# Fitting a nanobody to a PadR domain

A protein surface that mixes acidic and basic side chains with hydrocarbon patches poses a chemical problem: a group that suits one residue may clash with its neighbor, and a buried polar group needs a partner to replace the water it loses. The target here is a transcription regulator PadR N-terminal domain-containing protein from Steroidobacteraceae. All structures and outcomes come from structure prediction, and no binding was measured.

Target sequence: MKRQHLSQTELMVMLAILRLGREAYGVPIADEIDKRTGRELAIGVVYSTLGRLEEDALVRSETGEATAARGGRAKTYFELTAKGLKQVRETQRSLQSLWNGIPQLRSDSA

Starting nanobody: QVQLVESGGGPVEAGGSLRLSCAASGRNADQYNLAWFRQAPGKEREFLSVLWRRSGSTSIADSVKGRFTMSRDPAKITVYLQMNGLKPEDTAVYYCAALPIGIYDDDGDPSLYPDWGQGTQVTVSS

Backbone model:
């Protein structure tokens, strides 16, 4: 099946990576999504989503240097590829086109 | 946004060496990977190298591998491009560019880089 657009969970994970920058690994990714949207994703869902994204070359993983502050263990960080960033932009553009002009979704109190 | 200032360009004889530097400044300048590009007259900007800030590793374009080496000053947000064995075809304006951490550039795509220096001219005489 040919991929056209990101799923909601994929989009949220990728946006969290971009927001976090240097701290983009599993637990902070889940926390950022919860903080921003109220949606609590299990850590296993975040990692399975990252795995699918990496398989599709939309993200890549990078092992950081071990530090004494982390008990000597390196963390695995995630970044968007150029392909991933393009897919985020295309998904955003498509959703904005569908969102525009819907009276039921206006923020006016009525 | 990050401000980038290149230096170290100039004329050099074929076979010679130059060391370019790029100093990054501004709020959150440490949140960027720094890269080198060049642009010869009438050509598109060509990726040369990027230093991945989180890991400290570098990616180097095949066209200059073995001749160009990228490094950083660990005490500063400054990167260097050591260019050895220079050829007349290396004549170009050399640019420093900044890529936010969280985006990986595997193709050397200039459109991924929001911030650029003014460039420094390198001219290699034959």
């Amino acid at each position: 099946m040919k991929r056209q657009h990101l799923s909601q969970t994929e989009l949220m994970v990728m946006l969290a990576i971009l927001r976090l920058g240097r701290e983009a690994y599993g637990v902070p990714i889940a926390d950022e999504i919860d903080k921003r949207t109220g949606r609590e994703l299990a850590i296993g869902v975040v990692y399975s989503t990252l795995g699918r994204l990496e398989e599709d070359a939309l993200v890549r993983s990078e092992t950081g240097e071990a530090t004494a502050a982390r008990g000597g263990r390196a963390k695995t960080y995630f970044e968007l590829t150029a392909k991933g960033l393009k897919q985020v932009r295309e998904t955003q553009r498509s959703l904005q086109s569908l969102w525009n002009g819907i009276p039921q979704l206006r923020s006016d109190s009525a | 946004q990050v401000q980038l200032v290149e230096s170290g360009g100039g004329p050099v004889e074929a076979g010679g060496s130059l060391r370019l530097s790029c100093a990054a400044s501004g709020r959150n300048a440490d949140q960027y990977n720094l890269a080198w590009f060049r642009q010869a007259p009438g050509k598109e900007r060509e990726f040369l190298s990027v230093l991945w800030r989180r890991s400290g590793s570098t990616s180097i374009a095949d066209s200059v591998k073995g001749r160009f080496t990228m490094s950083r000053d660990p005490a500063k947000i400054t990167v260097y491009l050591q260019m050895n064995g220079l050829k007349p075809e290396d004549t170009a304006v050399y640019y420093c560019a900044a890529l936010p951490i969280g985006i990986y550039d595997d193709d050397g795509d200039p459109s991924l880089y929001p911030d650029w220096g003014q460039g420094t001219q390198v001219t290699v005489s034959s």

Numbering runs sequentially along each chain, not by an antibody scheme. Every substitution is in the binder. Each round modifies the baseline, the best design so far, and its substitutions carry forward only if it improves on that design. The starting nanobody has no reliably predicted placement on the target.

## The three binding loops

With no contacts yet assignable to binder Ser55 in CDR2 or Tyr104 in CDR3, what do S55P and Y104F do?

Predicted binding is weaker, and the placement stays uncertain. Proline restricts the backbone and both substitutions remove a hydroxyl, but no contacts are available to explain the result.

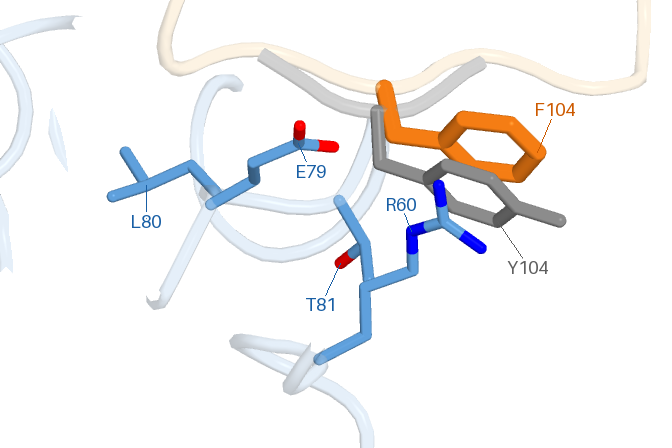
Y104F near target Arg60, Glu79, Leu80 and Thr81, with the old side chain gray, the new one orange and target residues blue. The close-ups each come from a single predicted structure, whose polar contacts are dashed; some don't hold up in repeat predictions, and the text doesn't count them.

CDR1's Asp30 and Gln31 also have no known partners, so what comes of D30E and Q31R?

The pair weakens predicted binding. A longer acid and an added positive charge leave the complex unresolved, and the cause unclear.

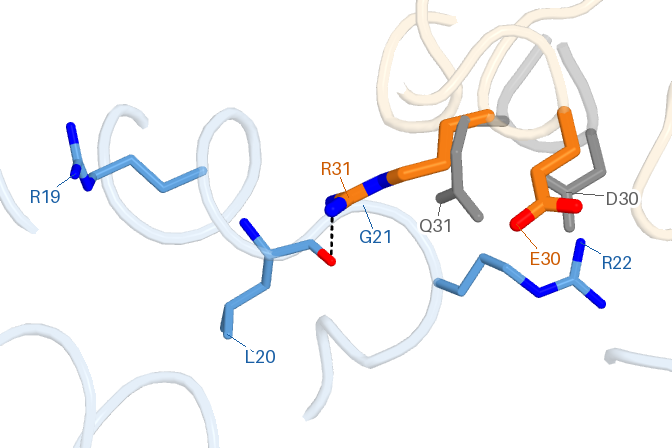
D30E and Q31R near target Arg19, Leu20, Gly21 and Arg22.

What happens when G56N and G102Q put amides on two unplaced glycines, in CDR2 and CDR3?

Predicted binding is stronger, and this becomes the baseline. A defined pose appears, with binder Asn56 hydrogen bonding to target Glu65. Binder Gln102 lies against target Leu18 and Gly21, hydrogen bonds to the Leu18 backbone, and pairs its own backbone with target Leu80. The new amides, and the loss of glycine's flexibility, may settle the loops, though neither substitution is tested alone.

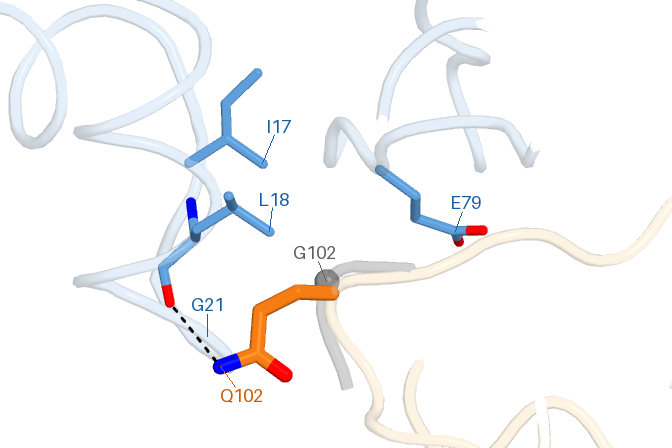
G102Q near target Ile17, Leu18, Gly21 and Glu79.

## Contacts across the target's strands and helices

Binder Asn56 bonds to target Glu65, Gln102 sits against target Leu18 and Gly21, and Leu112 in CDR3 rests on target Ala82. How do N56M, Q102R and L112Y fare?

Predicted binding is much weaker, with no dependable pose. Methionine cannot replace the amide's hydrogen bond, and the larger arginine and tyrosine may crowd their sites.

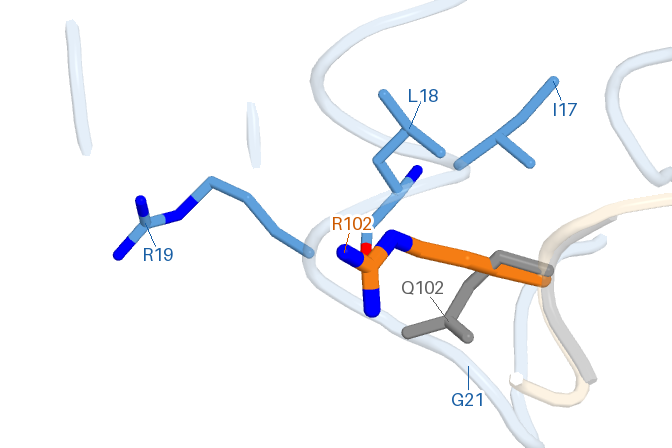
Q102R, overlaid on the baseline pose, near target Ile17, Leu18, Arg19 and Gly21.

Binder Arg54 in CDR2 forms a salt bridge with target Glu79, touches Tyr77 and bonds to the Gly21 and Glu65 backbones. Binder Tyr104 lies on target Arg60 and Glu79 and pairs backbones with Leu80. What follows from R54M and Y104Q?

The model loses the pose, and predicted binding is far weaker. Methionine lacks arginine's charge and side-chain donors, while glutamine lacks a flat ring. Either loss could matter.

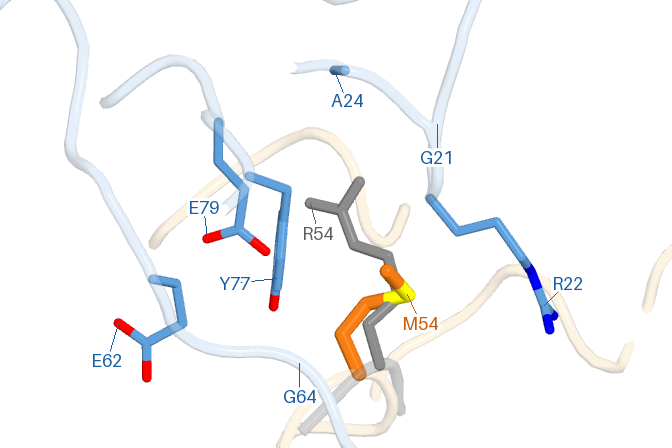
R54M near target Gly21, Arg22, Tyr77 and Glu79.

Given binder Asp30's salt bridge with target Arg22 and Leu112's contact with target Ala82, what is the effect of D30N and L112S?

Much weaker binding is predicted, without a settled placement. Neutralizing the acid and shrinking the leucine probably removes support on both sides of the site.

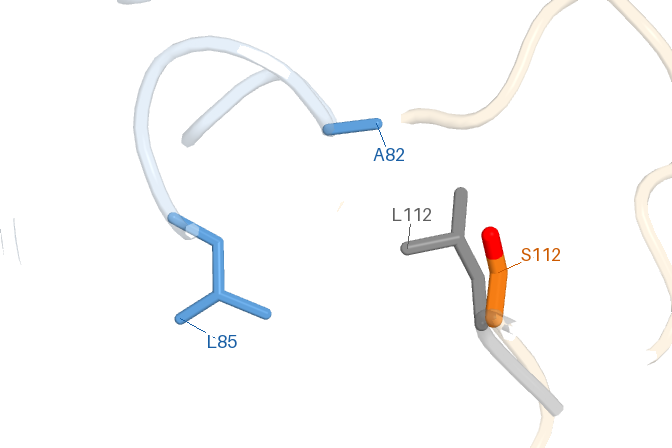
L112S near target Ala82 and Leu85.

Binder Ser55 touches and hydrogen bonds to target Glu62, while Asn56 bonds to target Glu65. What about S55D with N56Y?

Predicted binding becomes far weaker and the pose uncertain. An aspartate facing these glutamates is likely to be repelled, although the bulky tyrosine may share the blame.

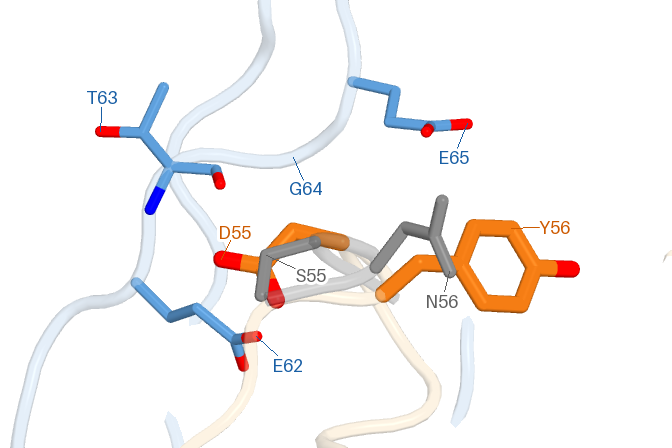
S55D and N56Y, overlaid on the baseline pose, near target Glu62, Thr63, Gly64 and Glu65.

In CDR3, Gln102 meets target Leu18 and Gly21, Ile103 meets target Leu85, and Tyr104 covers target Arg60 and Glu79. What do Q102G, I103T and Y104E do together?

They make predicted binding much weaker, leaving no trustworthy pose. Plausible costs include the missing amide, a polar group against leucine, and an acid beside target Glu79.

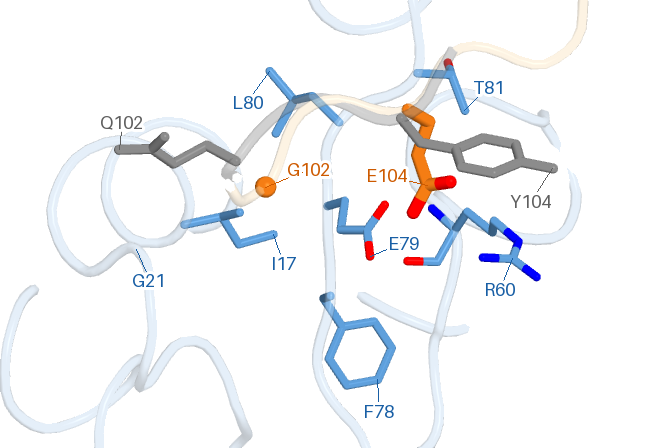
Y104E and Q102G, overlaid on the baseline pose, near target Ile17, Gly21, Arg60 and Glu79.

With binder Ser55 on target Glu62 and Tyr104 on target Arg60 and Glu79, how do S55R and Y104H compare?

Predicted binding is about the same, so the baseline stays. Binder His104 keeps the ring contacts and hydrogen bonds to both target residues. Binder Arg55 forms a salt bridge with target Glu62 but approaches the like-charged Arg60, so gains and costs may cancel.

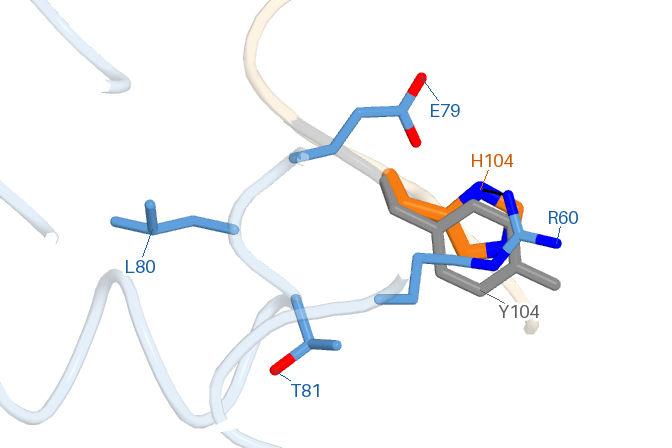
Y104H near target Arg60, Glu79, Leu80 and Thr81.

## Packing and polar contacts in CDR2 and CDR3

Binder Trp52 in CDR2 only grazes target Glu62, and Ile103 rests on target Leu85. What do W52F and I103L change?

Predicted binding is much stronger, and both enter the baseline. The new residues keep the same partners. Elsewhere, binder Arg54 gains a bond to the target Arg22 backbone, and framework Arg72 a salt bridge with target Glu65. Binder Ser55 loses its backbone bond to target Glu62, and Tyr104 its packing on target Glu79. The altered shapes may reseat the loops, but the contacts do not explain so large a gain.

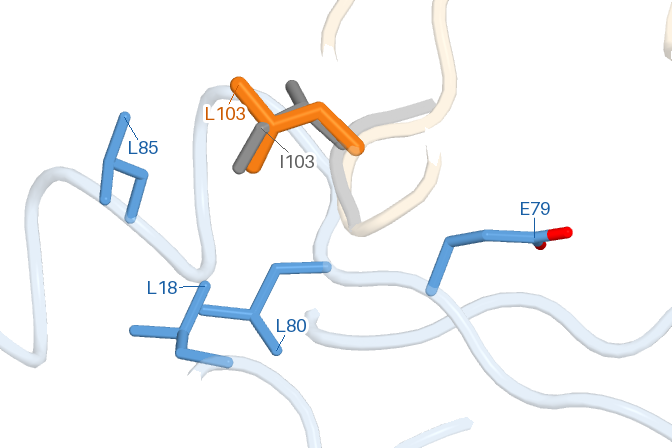
I103L near target Leu18, Glu79, Leu80 and Leu85.

Binder Phe52 skims target Glu62, while Gln102 fits against target Leu18 and Gly21. What if F52W and Q102G restore their starting residues?

Predicted binding is far weaker, and the pose dissolves. Tryptophan has already supported a defined pose, whereas no design with binder Gly102 has, which points toward the lost glutamine.

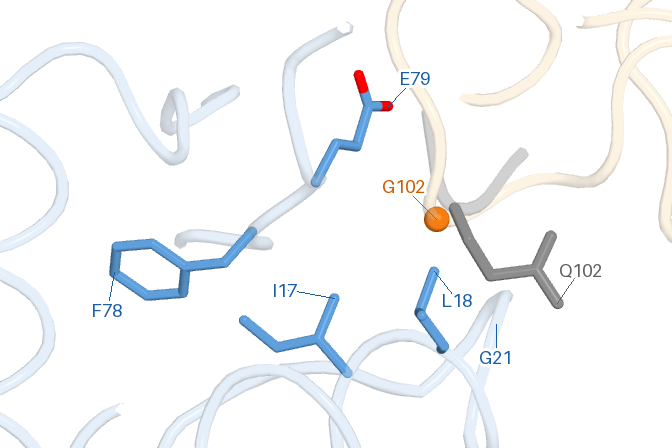
Q102G near target Ile17, Leu18, Gly21 and Glu79.

Binder Tyr104 now touches and hydrogen bonds to target Arg60, and Phe52 remains at the edge of target Glu62. How do F52P and Y104F perform?

Weaker binding is predicted. Binder Phe104 lies on target Arg60 and Glu79 without a side-chain hydrogen bond, and Pro52 still brushes Glu62. Binder Arg54 loses its links to target Gly21 and Glu79, and Gln31 leaves target Arg22. Proline may distort CDR2, adding to the cost of the missing hydroxyl.

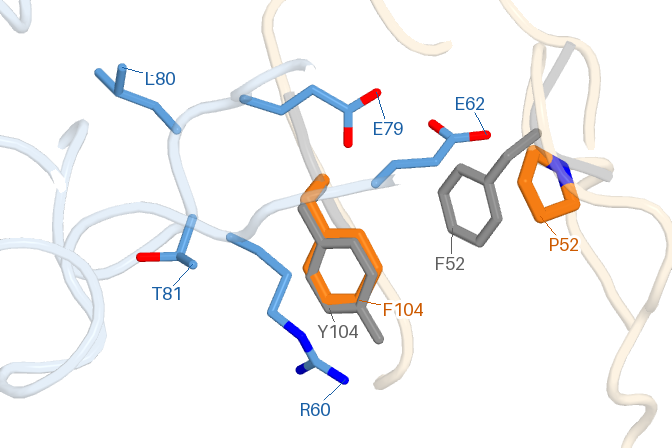
Y104F and F52P near target Arg60, Glu62, Glu79 and Thr81.

Binder Asp30 is just within reach of target Arg22, Ser55 bonds to target Glu62, and Tyr104 bonds to target Arg60. What results from D30K, S55A and Y104M?

No reliable pose survives, and predicted binding is much weaker. Lysine may be repelled by the target's Arg22, while the other substitutions remove hydrogen-bonding groups and a ring.

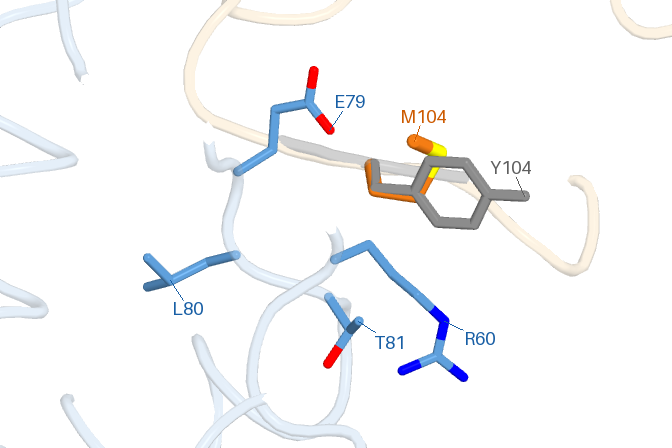
Y104M near target Arg60, Glu79, Leu80 and Thr81.

CDR2's Arg53 and Ser57 have no lasting partners, while binder Tyr104 leans on target Arg60. What do R53W, S57R and Y104H bring?

Predicted binding is stronger, and all three join the baseline. Binder Arg57 forms a salt bridge with target Glu62, which Phe52 now rests against, and Trp53 brushes target Arg22. Binder His104 lies across target Arg60, Glu79 and Thr81, hydrogen bonding to Glu79. Binder Arg54 gives up links to target Glu62 and Glu65, and Asn56 also releases Glu65. The new polar pairings probably outweigh these losses, though credit cannot be divided.

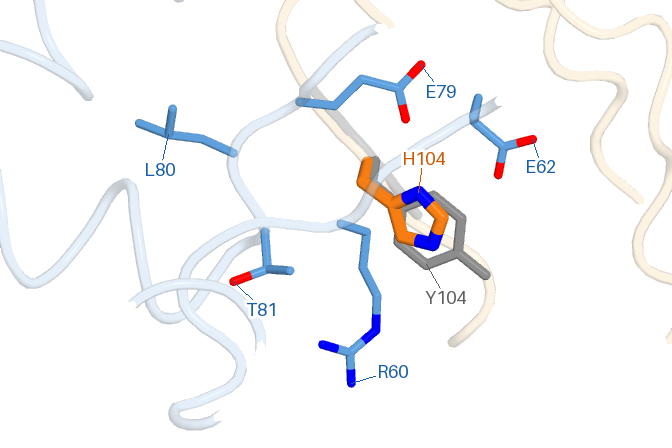
Y104H near target Arg60, Glu62, Glu79 and Thr81.

## Around the target's glutamates

Binder Arg54 bonds to the target's Gly21 and Arg22 backbones, touches Tyr77 and pairs with Glu79, which binder His104 also hydrogen bonds. What happens with R54Y and H104Y?

Predicted binding is far weaker. Binder Tyr54 lies on target Arg22 and Tyr77 and pairs backbones with Glu65, while Tyr104 keeps the histidine's packing. Neither bonds to target Glu79, and the bonds to the Gly21 and Arg22 backbones vanish, suggesting that packing cannot replace this polar network.

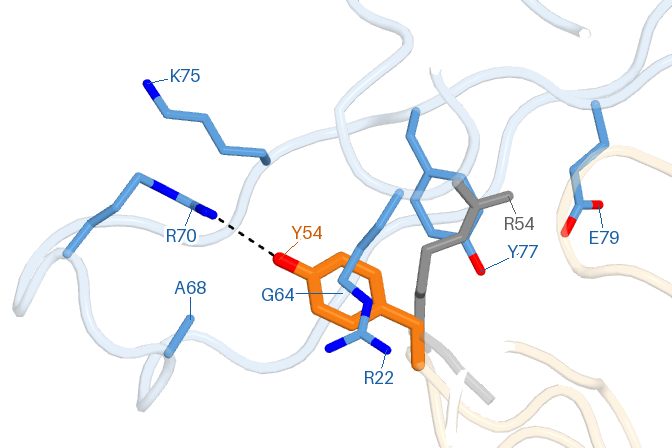
R54Y near target Arg22, Gly64, Tyr77 and Glu79.

Binder Asn56 now has no steady partner, and His104 bonds to target Glu79. How does N56Y with H104Y turn out?

The pair gives weaker predicted binding. Binder Tyr56 gains contact with target Glu65, but Tyr104 no longer engages target Glu79, a likely cost. The drop is smaller than in the previous round, which suggests that losing binder Arg54 did additional harm there.

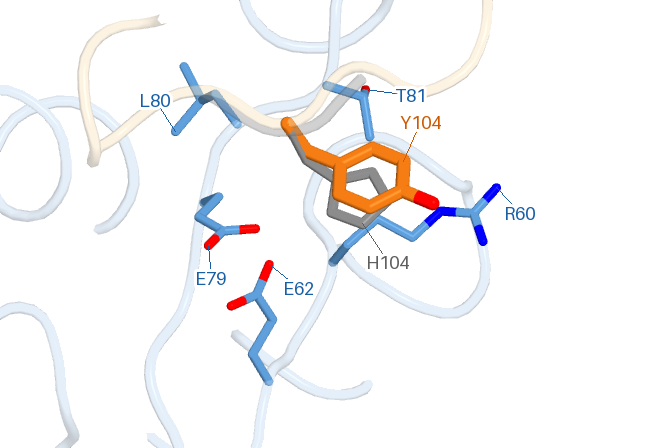
H104Y near target Arg60, Glu62, Glu79 and Thr81.

Binder Asp30 makes a backbone hydrogen bond to target Arg22, and Ser55 touches and bonds to target Glu62. What do D30Q and S55N do?

Much weaker binding is predicted. Both bonds persist, and binder Asn55 adds one to the target Thr63 backbone. However, binder positions 52 and 55 lose their packing on target Glu62, and His104 leaves target Thr81. A looser fit or the lost charge may contribute, but the contacts only partly explain the drop.

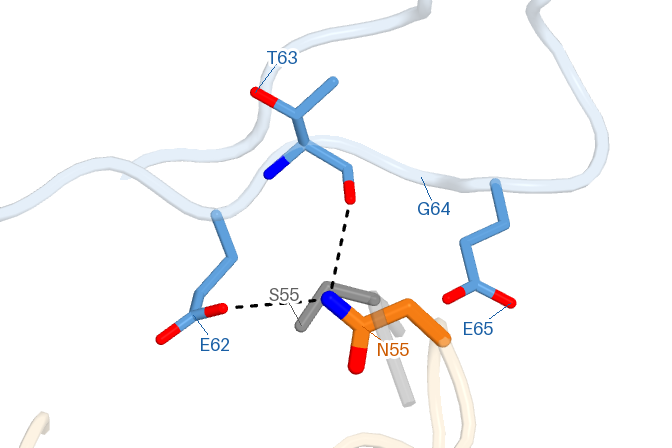
S55N near target Glu62, Thr63, Gly64 and Glu65.

Binder Phe52 and Ser55 both contact target Glu62, and Gln102 reaches the target Leu18 backbone. What is the effect of F52Y, S55K and Q102N?

Predicted binding is far weaker, with the placement in doubt. Asparagine may be too short to reach that backbone, and the larger CDR2 residues may crowd their site.

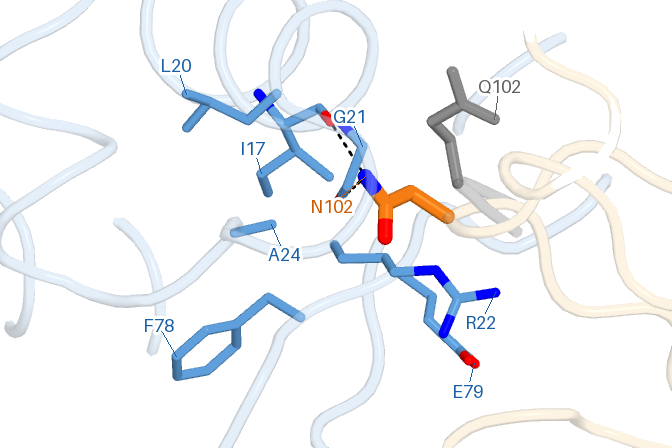
Q102N near target Ile17, Leu20, Gly21 and Arg22.

## What this target wants

The best design carries W52F, R53W, G56N, S57R, G102Q, I103L and Y104H. Its interface is confidently modelled, and its predicted binding is much stronger than the starting nanobody's.

Best design: QVQLVESGGGPVEAGGSLRLSCAASGRNADQYNLAWFRQAPGKEREFLSVLFWRSNRTSIADSVKGRFTMSRDPAKITVYLQMNGLKPEDTAVYYCAALPIQLHDDDGDPSLYPDWGQGTQVTVSS

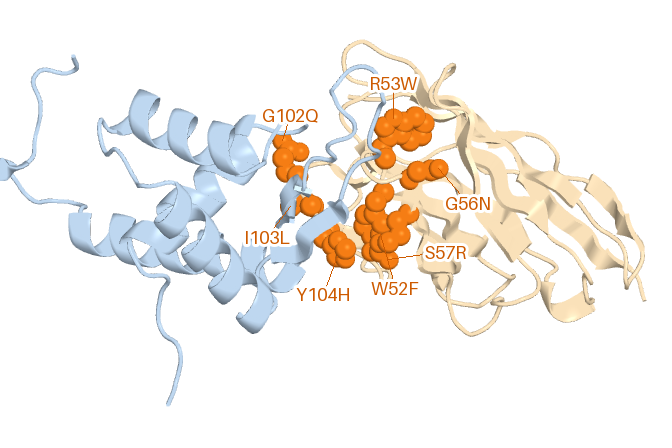
The whole final complex, with the target pale blue, the binder pale orange and side chains that differ from the start as orange spheres.

In CDR3, the predictions favor Gln102 reaching the target Leu18 backbone, a hydrophobic Leu103 against target Leu85, and a compact polar ring, His104, bonding to target Glu79. The backbones of binder 102 and 104 pair with target Leu80, while Ile101 rests on target Gly21 and Arg22.

In CDR2, they favor Arg54 linking target Glu79 to the Gly21 and Arg22 backbones, with Phe52, a small hydroxyl-bearing Ser55 and a positive Arg57 around target Glu62. In CDR1, they favor keeping Asp30 and Gln31 beside target Arg22.

The predictions argue against replacing binder Arg54 or Gln102, removing the ring at 104 or the acid at 30, putting proline in CDR2, or placing acids beside the target's glutamates. Because every round combines substitutions, these preferences are firmer for the combinations than for any single residue.